# Designing an antibody against the RNA-binding protein KhpA

The target is KhpA, an RNA-binding protein from Myxococcia, and the sequence used here may be a single domain of it. The site of interest spans a set of strands, with neighboring helices and loops.

Target sequence: MNELVKTIVASIVDAPTEVRTFVVESGSTIVIELTVARDDIGKVIGRQGSMARSLRTILSNAATKLQRRSVLQIIE

The binder is an antibody Fv with a heavy and a light chain.

Starting design: VH: EVQLVQSGAEVKKPGSSVKVSCKASGGYVDYLTSSWVRQAPGQGLEWMGGYLPVTRTANYAQKFQGRVTITADESTSTAYMELSSLRSEDTAVYYCARHRNTREMVRNPNYGALKYWGQGTLVTVSS VL: DIQMTQSPSSLSASVGDRVTITCRASQSIGNYLNWYQQKPGKAPKLLIYDASSLQSGVPSRFSGSGSGTDFTLTISSLQPEDFATYYCQQGSSSPSTFGQGTKLEIK

Co-folded model of the target and the binder:
Amino acid sequence: MNELVKTIVASIVDAPTEVRTFVVESGSTIVIELTVARDDIGKVIGRQGSMARSLRTILSNAATKLQRRSVLQIIE
Amino acid sequence: EVQLVQSGAEVKKPGSSVKVSCKASGGYVDYLTSSWVRQAPGQGLEWMGGYLPVTRTANYAQKFQGRVTITADESTSTAYMELSSLRSEDTAVYYCARHRNTREMVRNPNYGALKYWGQGTLVTVSS
Amino acid sequence: DIQMTQSPSSLSASVGDRVTITCRASQSIGNYLNWYQQKPGKAPKLLIYDASSLQSGVPSRFSGSGSGTDFTLTISSLQPEDFATYYCQQGSSSPSTFGQGTKLEIK
């Protein structure tokens, strides 16, 4: 799941080589910590959070297939 | 851009309860640690408790333990704070806030500063 | 609980003045100290996080310093919009606690 997020985000941002993901598991929850270049944070969130919402929906569907909960954390 | 919108002002009798809502406008903020902070008229800020969505756990200041319940509804991006057994001393503006998102949030939900604030909800407790 | 003590409780200053406000923790909090500005009828606004980091959109005349137990907020050249109440807050341990506030008034 973190490679899926990394692939999508790398296609959106200006500095794809700065995209990092880190996975933290807490019980049945999968937390994906996403770091991008500071100037790219707005692109990953999107206007009114639209991009972040879309990424979350994709991850939620993938995590449901594994009977897990997913959380996307965009690190500031 | 994150916005937190709280429910409207309330006037309550002593001994009753109040439940304040706080709706977030941005999807990614659903997973930020939330905090509830109150301010009595002419007084400073007082932290009441918080909620960490990742673990779905709440934590309360000892002063409010047993009277406060903090919950969230992830499907509506809405947090709630309920304070029971109201007294005149509970007259205050109640703020919801969300923490900065940090790598440390899962281990220590208090570490992030309170970056996002609701507009506040005045609760007046009078006979 | 960690007590946070601000000094002074109030002060008067003129536009253009350099202003310092201090905050002391009852025990070490590392650098987990945040500063907020609050104007009457408004929610607090984050100025400084982690003792010295300037929040995005906050003017550079604001700065923070300190670690451990002693912290300072500095306004290098006071502007008319800076007259407000300022709060420090520790995020090191639960419960999170605020200082009592410092009211900054126009002279």

All structures and binding outcomes here are computational estimates, and none has been measured. Residues are numbered sequentially along each chain, not by an antibody convention. Each design is made from, and compared with, the best one so far, called the parent sequence. The starting antibody has no reliably predicted position on the target, so its residues have no assignable contacts.

## Across the CDR loops

The first design carries heavy Arg103Tyr, exchanging a positive charge in CDR-H3 for an aromatic ring. In this variant, predicted recognition of the target is poorer than in the parent sequence. The placement stays uncertain, so contacts offer no explanation.

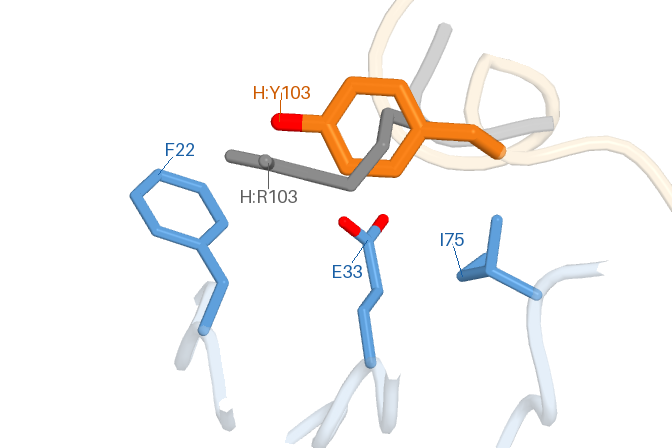
Heavy Arg103Tyr beside target Phe22, Glu33 and Ile75, with the old side chain gray, the new one orange and target residues blue. These views use one predicted model apiece and draw its polar contacts as dashes; some don't hold up in repeat predictions, and the text doesn't count them.

Heavy Gly27Gln and Leu32Tyr in CDR-H1 come together with heavy Asn101Pro and Arg103Pro in CDR-H3. The set is expected to lower affinity, and the complex remains ill-defined. Two prolines could restrict the loop's shape, but no single mutation can be blamed.

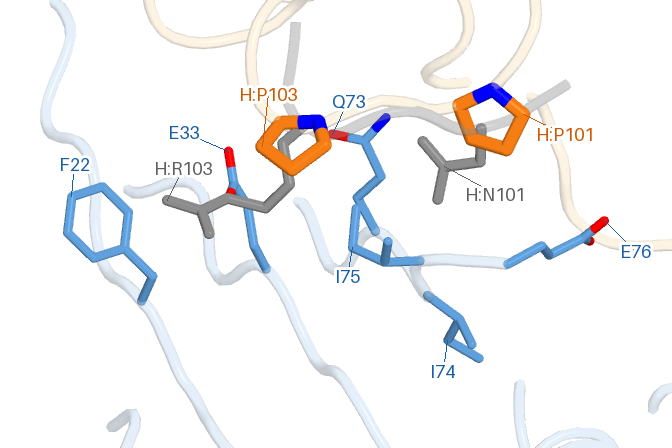
Heavy Asn101Pro and Arg103Pro with target Phe22, Glu33 and Gln73 through Glu76.

The next design combines heavy Tyr28Phe, Asp30Lys and Arg100Gly with light Ser56Asn, removing a hydroxyl, reversing one charge and deleting another. With these in place, modelled binding is weaker than for the parent sequence. No dependable structure shows why.

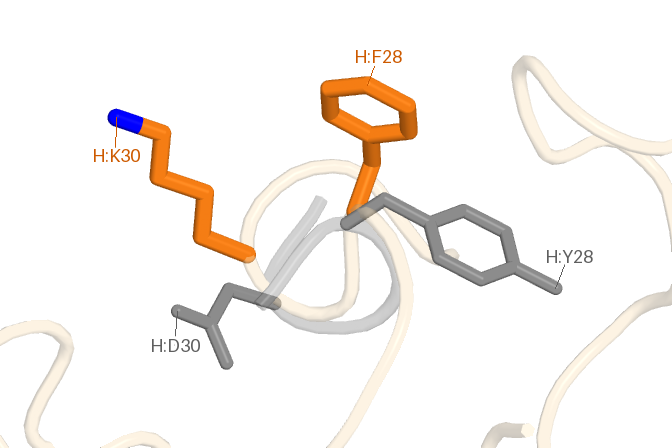
Heavy Tyr28Phe and Asp30Lys, with the old binder laid onto the new pose and no target residue near enough to draw.

Heavy Val54His puts a polar ring in place of a small hydrophobic side chain in CDR-H2. Relative to the parent sequence, it seems to disfavor complex formation in the model, again without a settled placement.

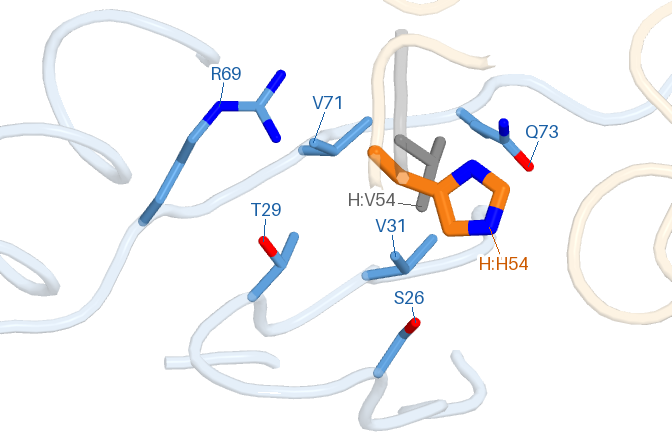
Heavy Val54His near target Ser26, Thr29, Val31, Arg69, Val71 and Gln73.

Heavy Thr102Asp adds a negative charge to CDR-H3. Predicted recognition is poorer in this variant, and the structure is too uncertain to supply a cause.

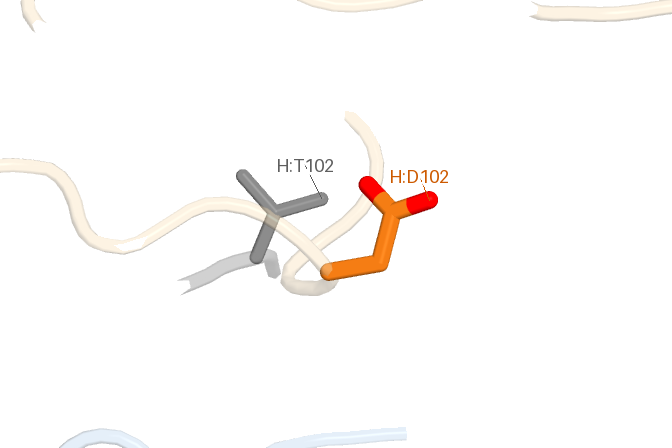
Heavy Thr102Asp, with no target residue close enough to be shown.

Heavy Val54Ile lengthens the side chain by one carbon. It is expected to leave affinity about intact, and the placement is still unresolved. Compared with histidine, this suggests that the position prefers a branched hydrophobic residue. The starting design remains the parent sequence.

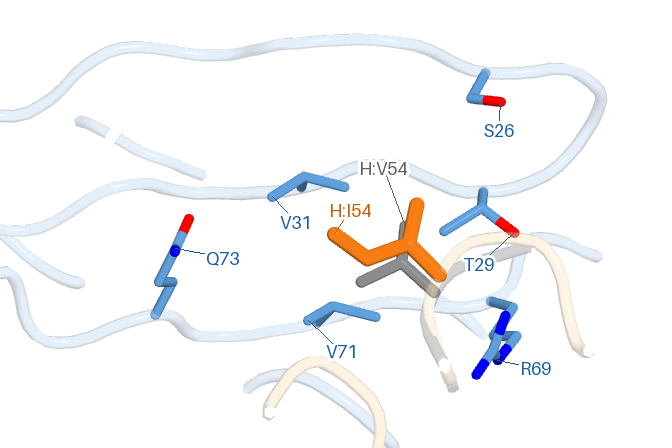
Heavy Val54Ile near target Ser26, Thr29, Val31, Arg69, Val71 and Gln73.

## CDR-H3 and CDR-H2

Heavy Asn101Lys replaces a short amide with a long, positive side chain. With it in place, computed binding is weaker than for the parent sequence, and no contacts can be assigned.

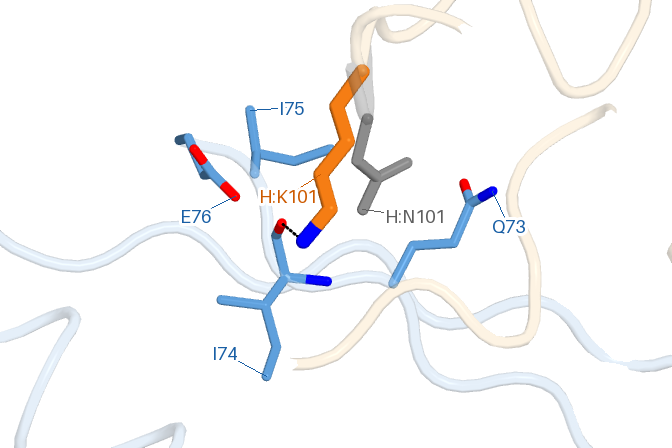
Heavy Asn101Lys beside target Gln73, Ile74, Ile75 and Glu76.

Heavy Asn101Ala trims the same side chain to a methyl group. Relative to the parent sequence, it is predicted to favor complex formation, and it is carried forward. The antibody now takes a well-defined position, with heavy Ala101 against target Ile75 and a hydrogen bond between its backbone and that of target Glu76. A small nonpolar residue probably allows a close approach that asparagine and lysine hinder.

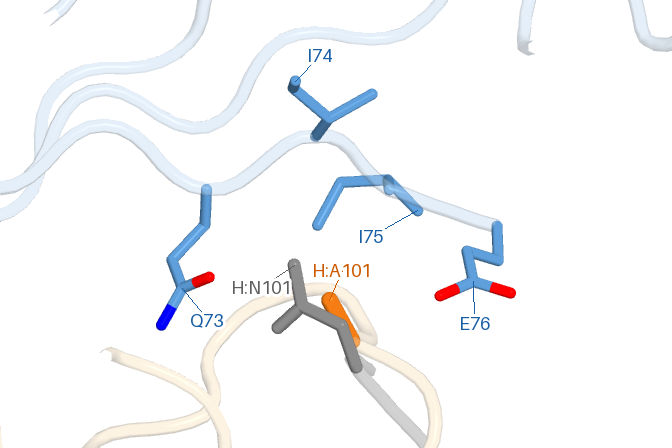
Heavy Asn101Ala beside target Gln73, Ile74, Ile75 and Glu76.

Heavy Val54Leu, Arg56Gly and Met105Ser are then combined with light Ser93Lys. In the parent sequence, heavy Val54 touches target Val31 and makes a backbone hydrogen bond to target Arg69. Heavy Arg56 lies against that same arginine despite their like charges, heavy Met105 rests on target Gln73, and light Ser93 has no stable contact. Predicted recognition is poorer in this variant.

Heavy Leu54 touches target Ser26 and Val31 but lacks the hydrogen bond, and the other three new residues make no lasting contact. Elsewhere, heavy Tyr28 trades packing on target Glu76 for Ala52, heavy Val106 reaches target Gln73, and heavy Arg107 forms a salt bridge with target Glu33. The lost contacts may outweigh these gains and the relief of charge repulsion, though the mutations cannot be judged separately.

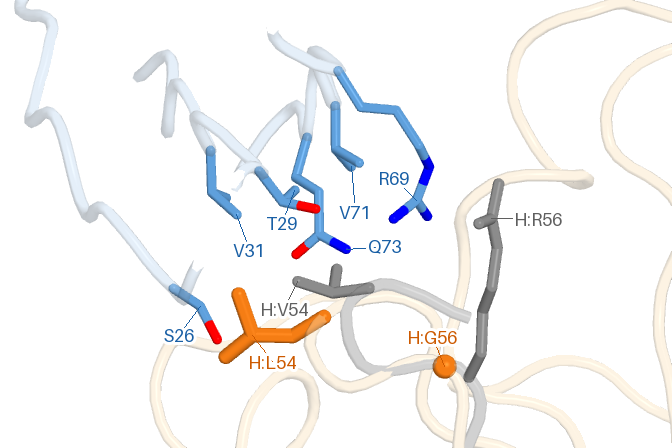
Heavy Val54Leu and Arg56Gly with target Ser26, Thr29, Val31, Arg69, Val71 and Gln73.

Heavy Arg103Tyr returns, now alongside Ala101. Here the arginine lies against target Phe22, Glu33 and Ile75 and forms a salt bridge with Glu33. The mutation is expected to lower affinity sharply, and the defined placement disappears. Arginine offers both a long packing surface and a positive charge. Tyrosine cannot supply the charge, which may explain why it fares worse in both backgrounds.

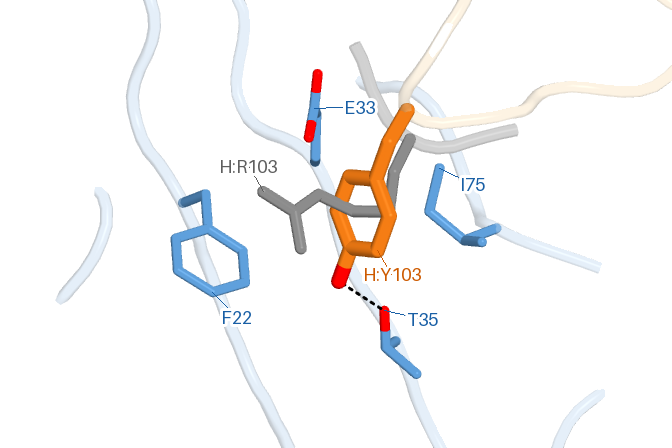
Heavy Arg103Tyr among target Phe22, Glu33, Thr35 and Ile75.

## CDR-H1 and the other loops

Heavy Gly26Asn adds a side chain at a CDR-H1 position with no stable target contact. With it in place, predicted binding is stronger, and this design becomes the parent sequence. Heavy Asn26 rests against Gln48 in a target loop, where a polar amide plausibly suits its polar neighbor and extends the interface.

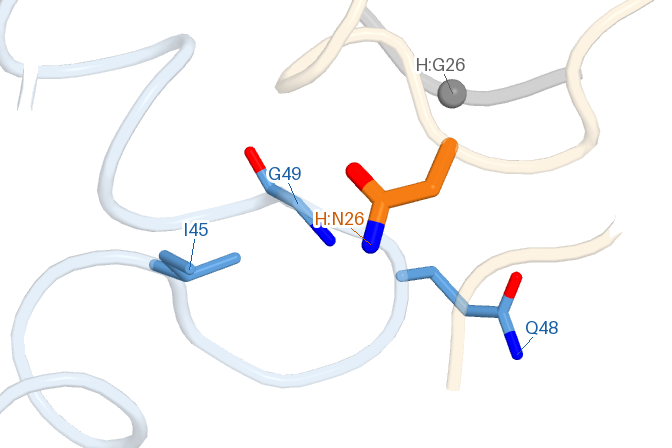
Heavy Gly26Asn near target Ile45, Gln48 and Gly49.

Heavy Pro109Gly changes a CDR-H3 residue that makes no sustained contact with the target. In the model it strongly disfavors complex formation, leaving no reliable placement. Proline restricts the backbone and glycine frees it, so the proline may hold the loop in shape for the residues that do touch.

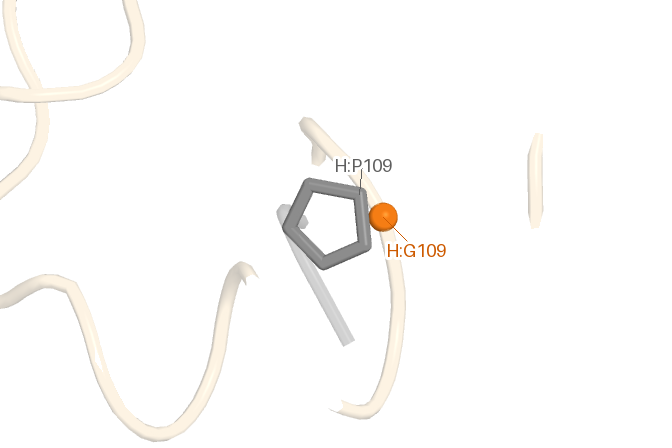
Heavy Pro109Gly, with the variant laid onto the earlier design's pose and no target residue near enough to draw.

Heavy Thr102Ile alters a residue that only grazes target Glu33 and Ile75. Predicted recognition is far poorer than in the parent sequence, and the complex becomes uncertain. Such light contacts do not explain the loss. Since aspartate also fared worse, threonine's particular combination of small size, branching and a neutral hydroxyl may support the loop.

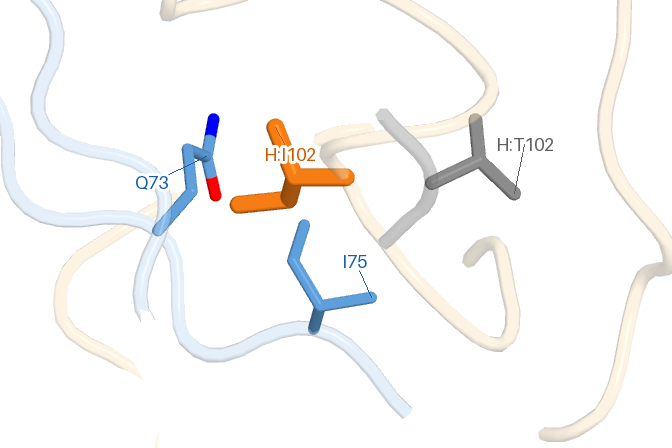
Heavy Thr102Ile near target Gln73 and Ile75, with the variant laid onto the earlier design's pose.

Heavy Pro53Lys changes a CDR-H2 residue whose backbone hydrogen-bonds to target Arg69. It is expected to lower affinity. The hydrogen bond survives and heavy Val106 gains packing on target Val24, so lost contacts are not the evident cause. A looser loop, or an extra positive charge near target Arg69, could be responsible.

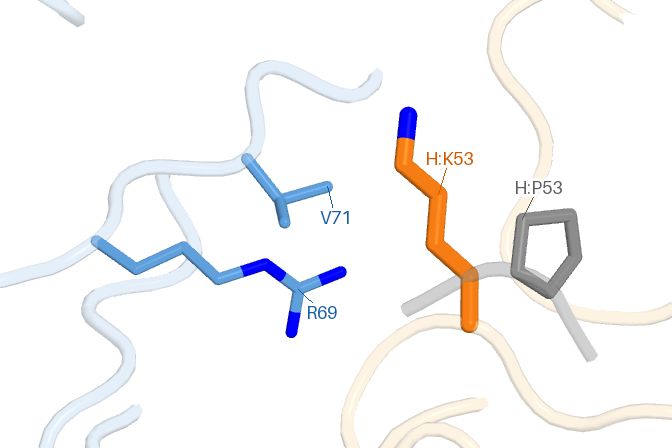
Heavy Pro53Lys beside target Arg69 and Val71.

Heavy Asn26Phe, Tyr31Ser, Thr102Ile and Arg103Trp come next. In the parent sequence, heavy Asn26 touches target Gln48, while heavy Tyr31 lies on target Arg56 and Val71 and makes a backbone hydrogen bond to Gln73. Heavy Thr102 brushes target Glu33 and Ile75, and heavy Arg103 packs there and on Phe22, forming its salt bridge.

With all four mutations in place, modelled binding is much weaker and no placement is dependable. Thr102Ile was already very costly alone, so the added harm from losing the tyrosine ring, the amide or the charge is unknown.

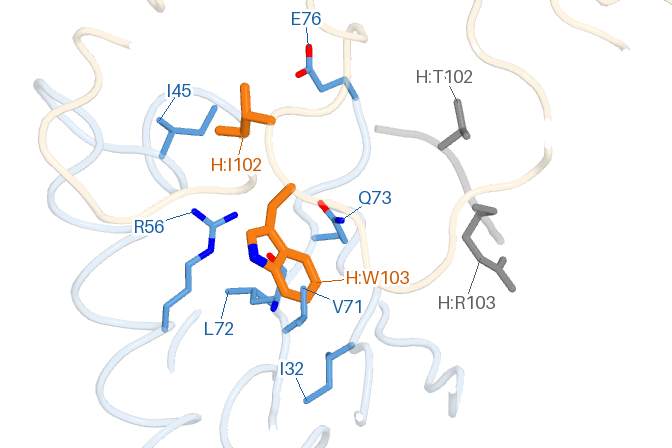
Heavy Arg103Trp and Thr102Ile, with the variant laid onto the earlier design's pose and target residues including Arg56, Val71, Gln73 and Glu76.

Another design joins heavy Leu32His, Val106Leu and Leu114Ile with light Ser96Val. Heavy Leu32 only skims target Gln73, heavy Val106 lightly touches target Ser26 and Val31, and the other two have no stable contact. Relative to the parent sequence, the set is predicted to favor complex formation strongly, and all four mutations are kept.

Heavy Leu106 now packs against target Val24 and Ser26, and heavy His32 grazes target Gln73 and Glu76. Heavy Ile114 and light Val96 still make no steady contact. Leucine's longer reach onto the strand is a plausible contributor, but no variant isolates it.

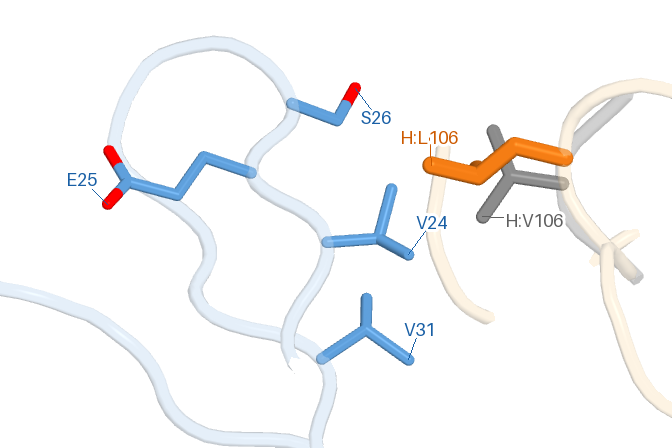
Heavy Val106Leu against target Val24, Glu25, Ser26 and Val31.

Heavy Tyr28Ser, Thr55Ile, Thr102Met and Tyr116Leu are introduced together. Heavy Tyr28 packs on target Ile45, Ile74 and Glu76, hydrogen-bonds to Glu76 and makes a backbone hydrogen bond to target Arg56. Heavy Tyr116 also hydrogen-bonds to target Glu76. Heavy Thr55 brushes target Ser26, and heavy Thr102 brushes target Glu33 and Ile75.

Predicted recognition is far poorer in this variant, with no well-defined complex. Removing both tyrosines from around target Glu76 is a plausible cause, but so is replacing the sensitive heavy Thr102.

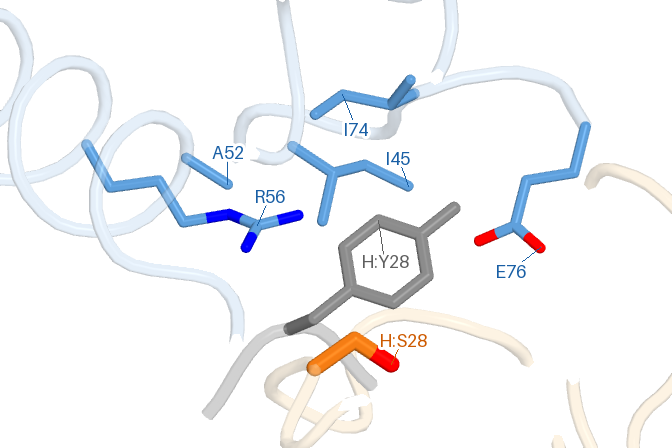
Heavy Tyr28Ser with target Ile45, Ala52, Arg56, Ile74 and Glu76.

## The interface as a whole

The best design carries heavy Gly26Asn, Leu32His, Asn101Ala, Val106Leu and Leu114Ile, plus light Ser96Val. It has a confidently modelled interface and is predicted to bind far better than the starting antibody.

Final design: VH: EVQLVQSGAEVKKPGSSVKVSCKASNGYVDYHTSSWVRQAPGQGLEWMGGYLPVTRTANYAQKFQGRVTITADESTSTAYMELSSLRSEDTAVYYCARHRATREMLRNPNYGAIKYWGQGTLVTVSS VL: DIQMTQSPSSLSASVGDRVTITCRASQSIGNYLNWYQQKPGKAPKLLIYDASSLQSGVPSRFSGSGSGTDFTLTISSLQPEDFATYYCQQGSSSPVTFGQGTKLEIK

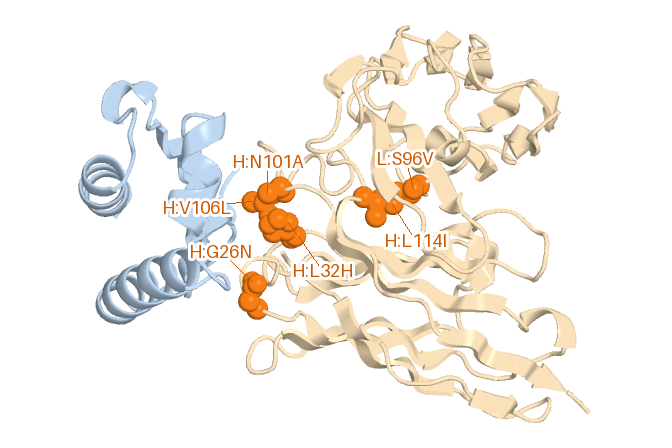
The final complex, with the target pale blue, the binder pale orange and side chains that differ from the start as orange spheres.

The predictions favor an interface carried by the heavy chain. In CDR-H3, they favor a small Ala101 against target Ile75 and a positive Arg103 paired with target Glu33. The best design also lays nonpolar heavy Leu106 on target Val24 and Met105 on target Gln73. Target Glu76 is met by positive and hydrogen-bonding partners: heavy Arg100, Lys115, Tyr116 and Tyr28.

In CDR-H1, the modelled interface uses aromatic Tyr28 and Tyr31 to cover target Ile45, Ile74, Arg56 and Val71, with polar Asn26 at target Gln48. In CDR-H2, a branched hydrophobic residue at position 54 suits target Val31 and Val71. Target Arg69 is held by that loop's backbone and by a salt bridge from heavy framework Glu74.

The predictions argue against lysine at heavy 53 or 101, histidine at heavy 54 and tyrosine in place of heavy Arg103. They also favor keeping heavy Thr102 and Pro109, which touch the target little or not at all but may give CDR-H3 its shape.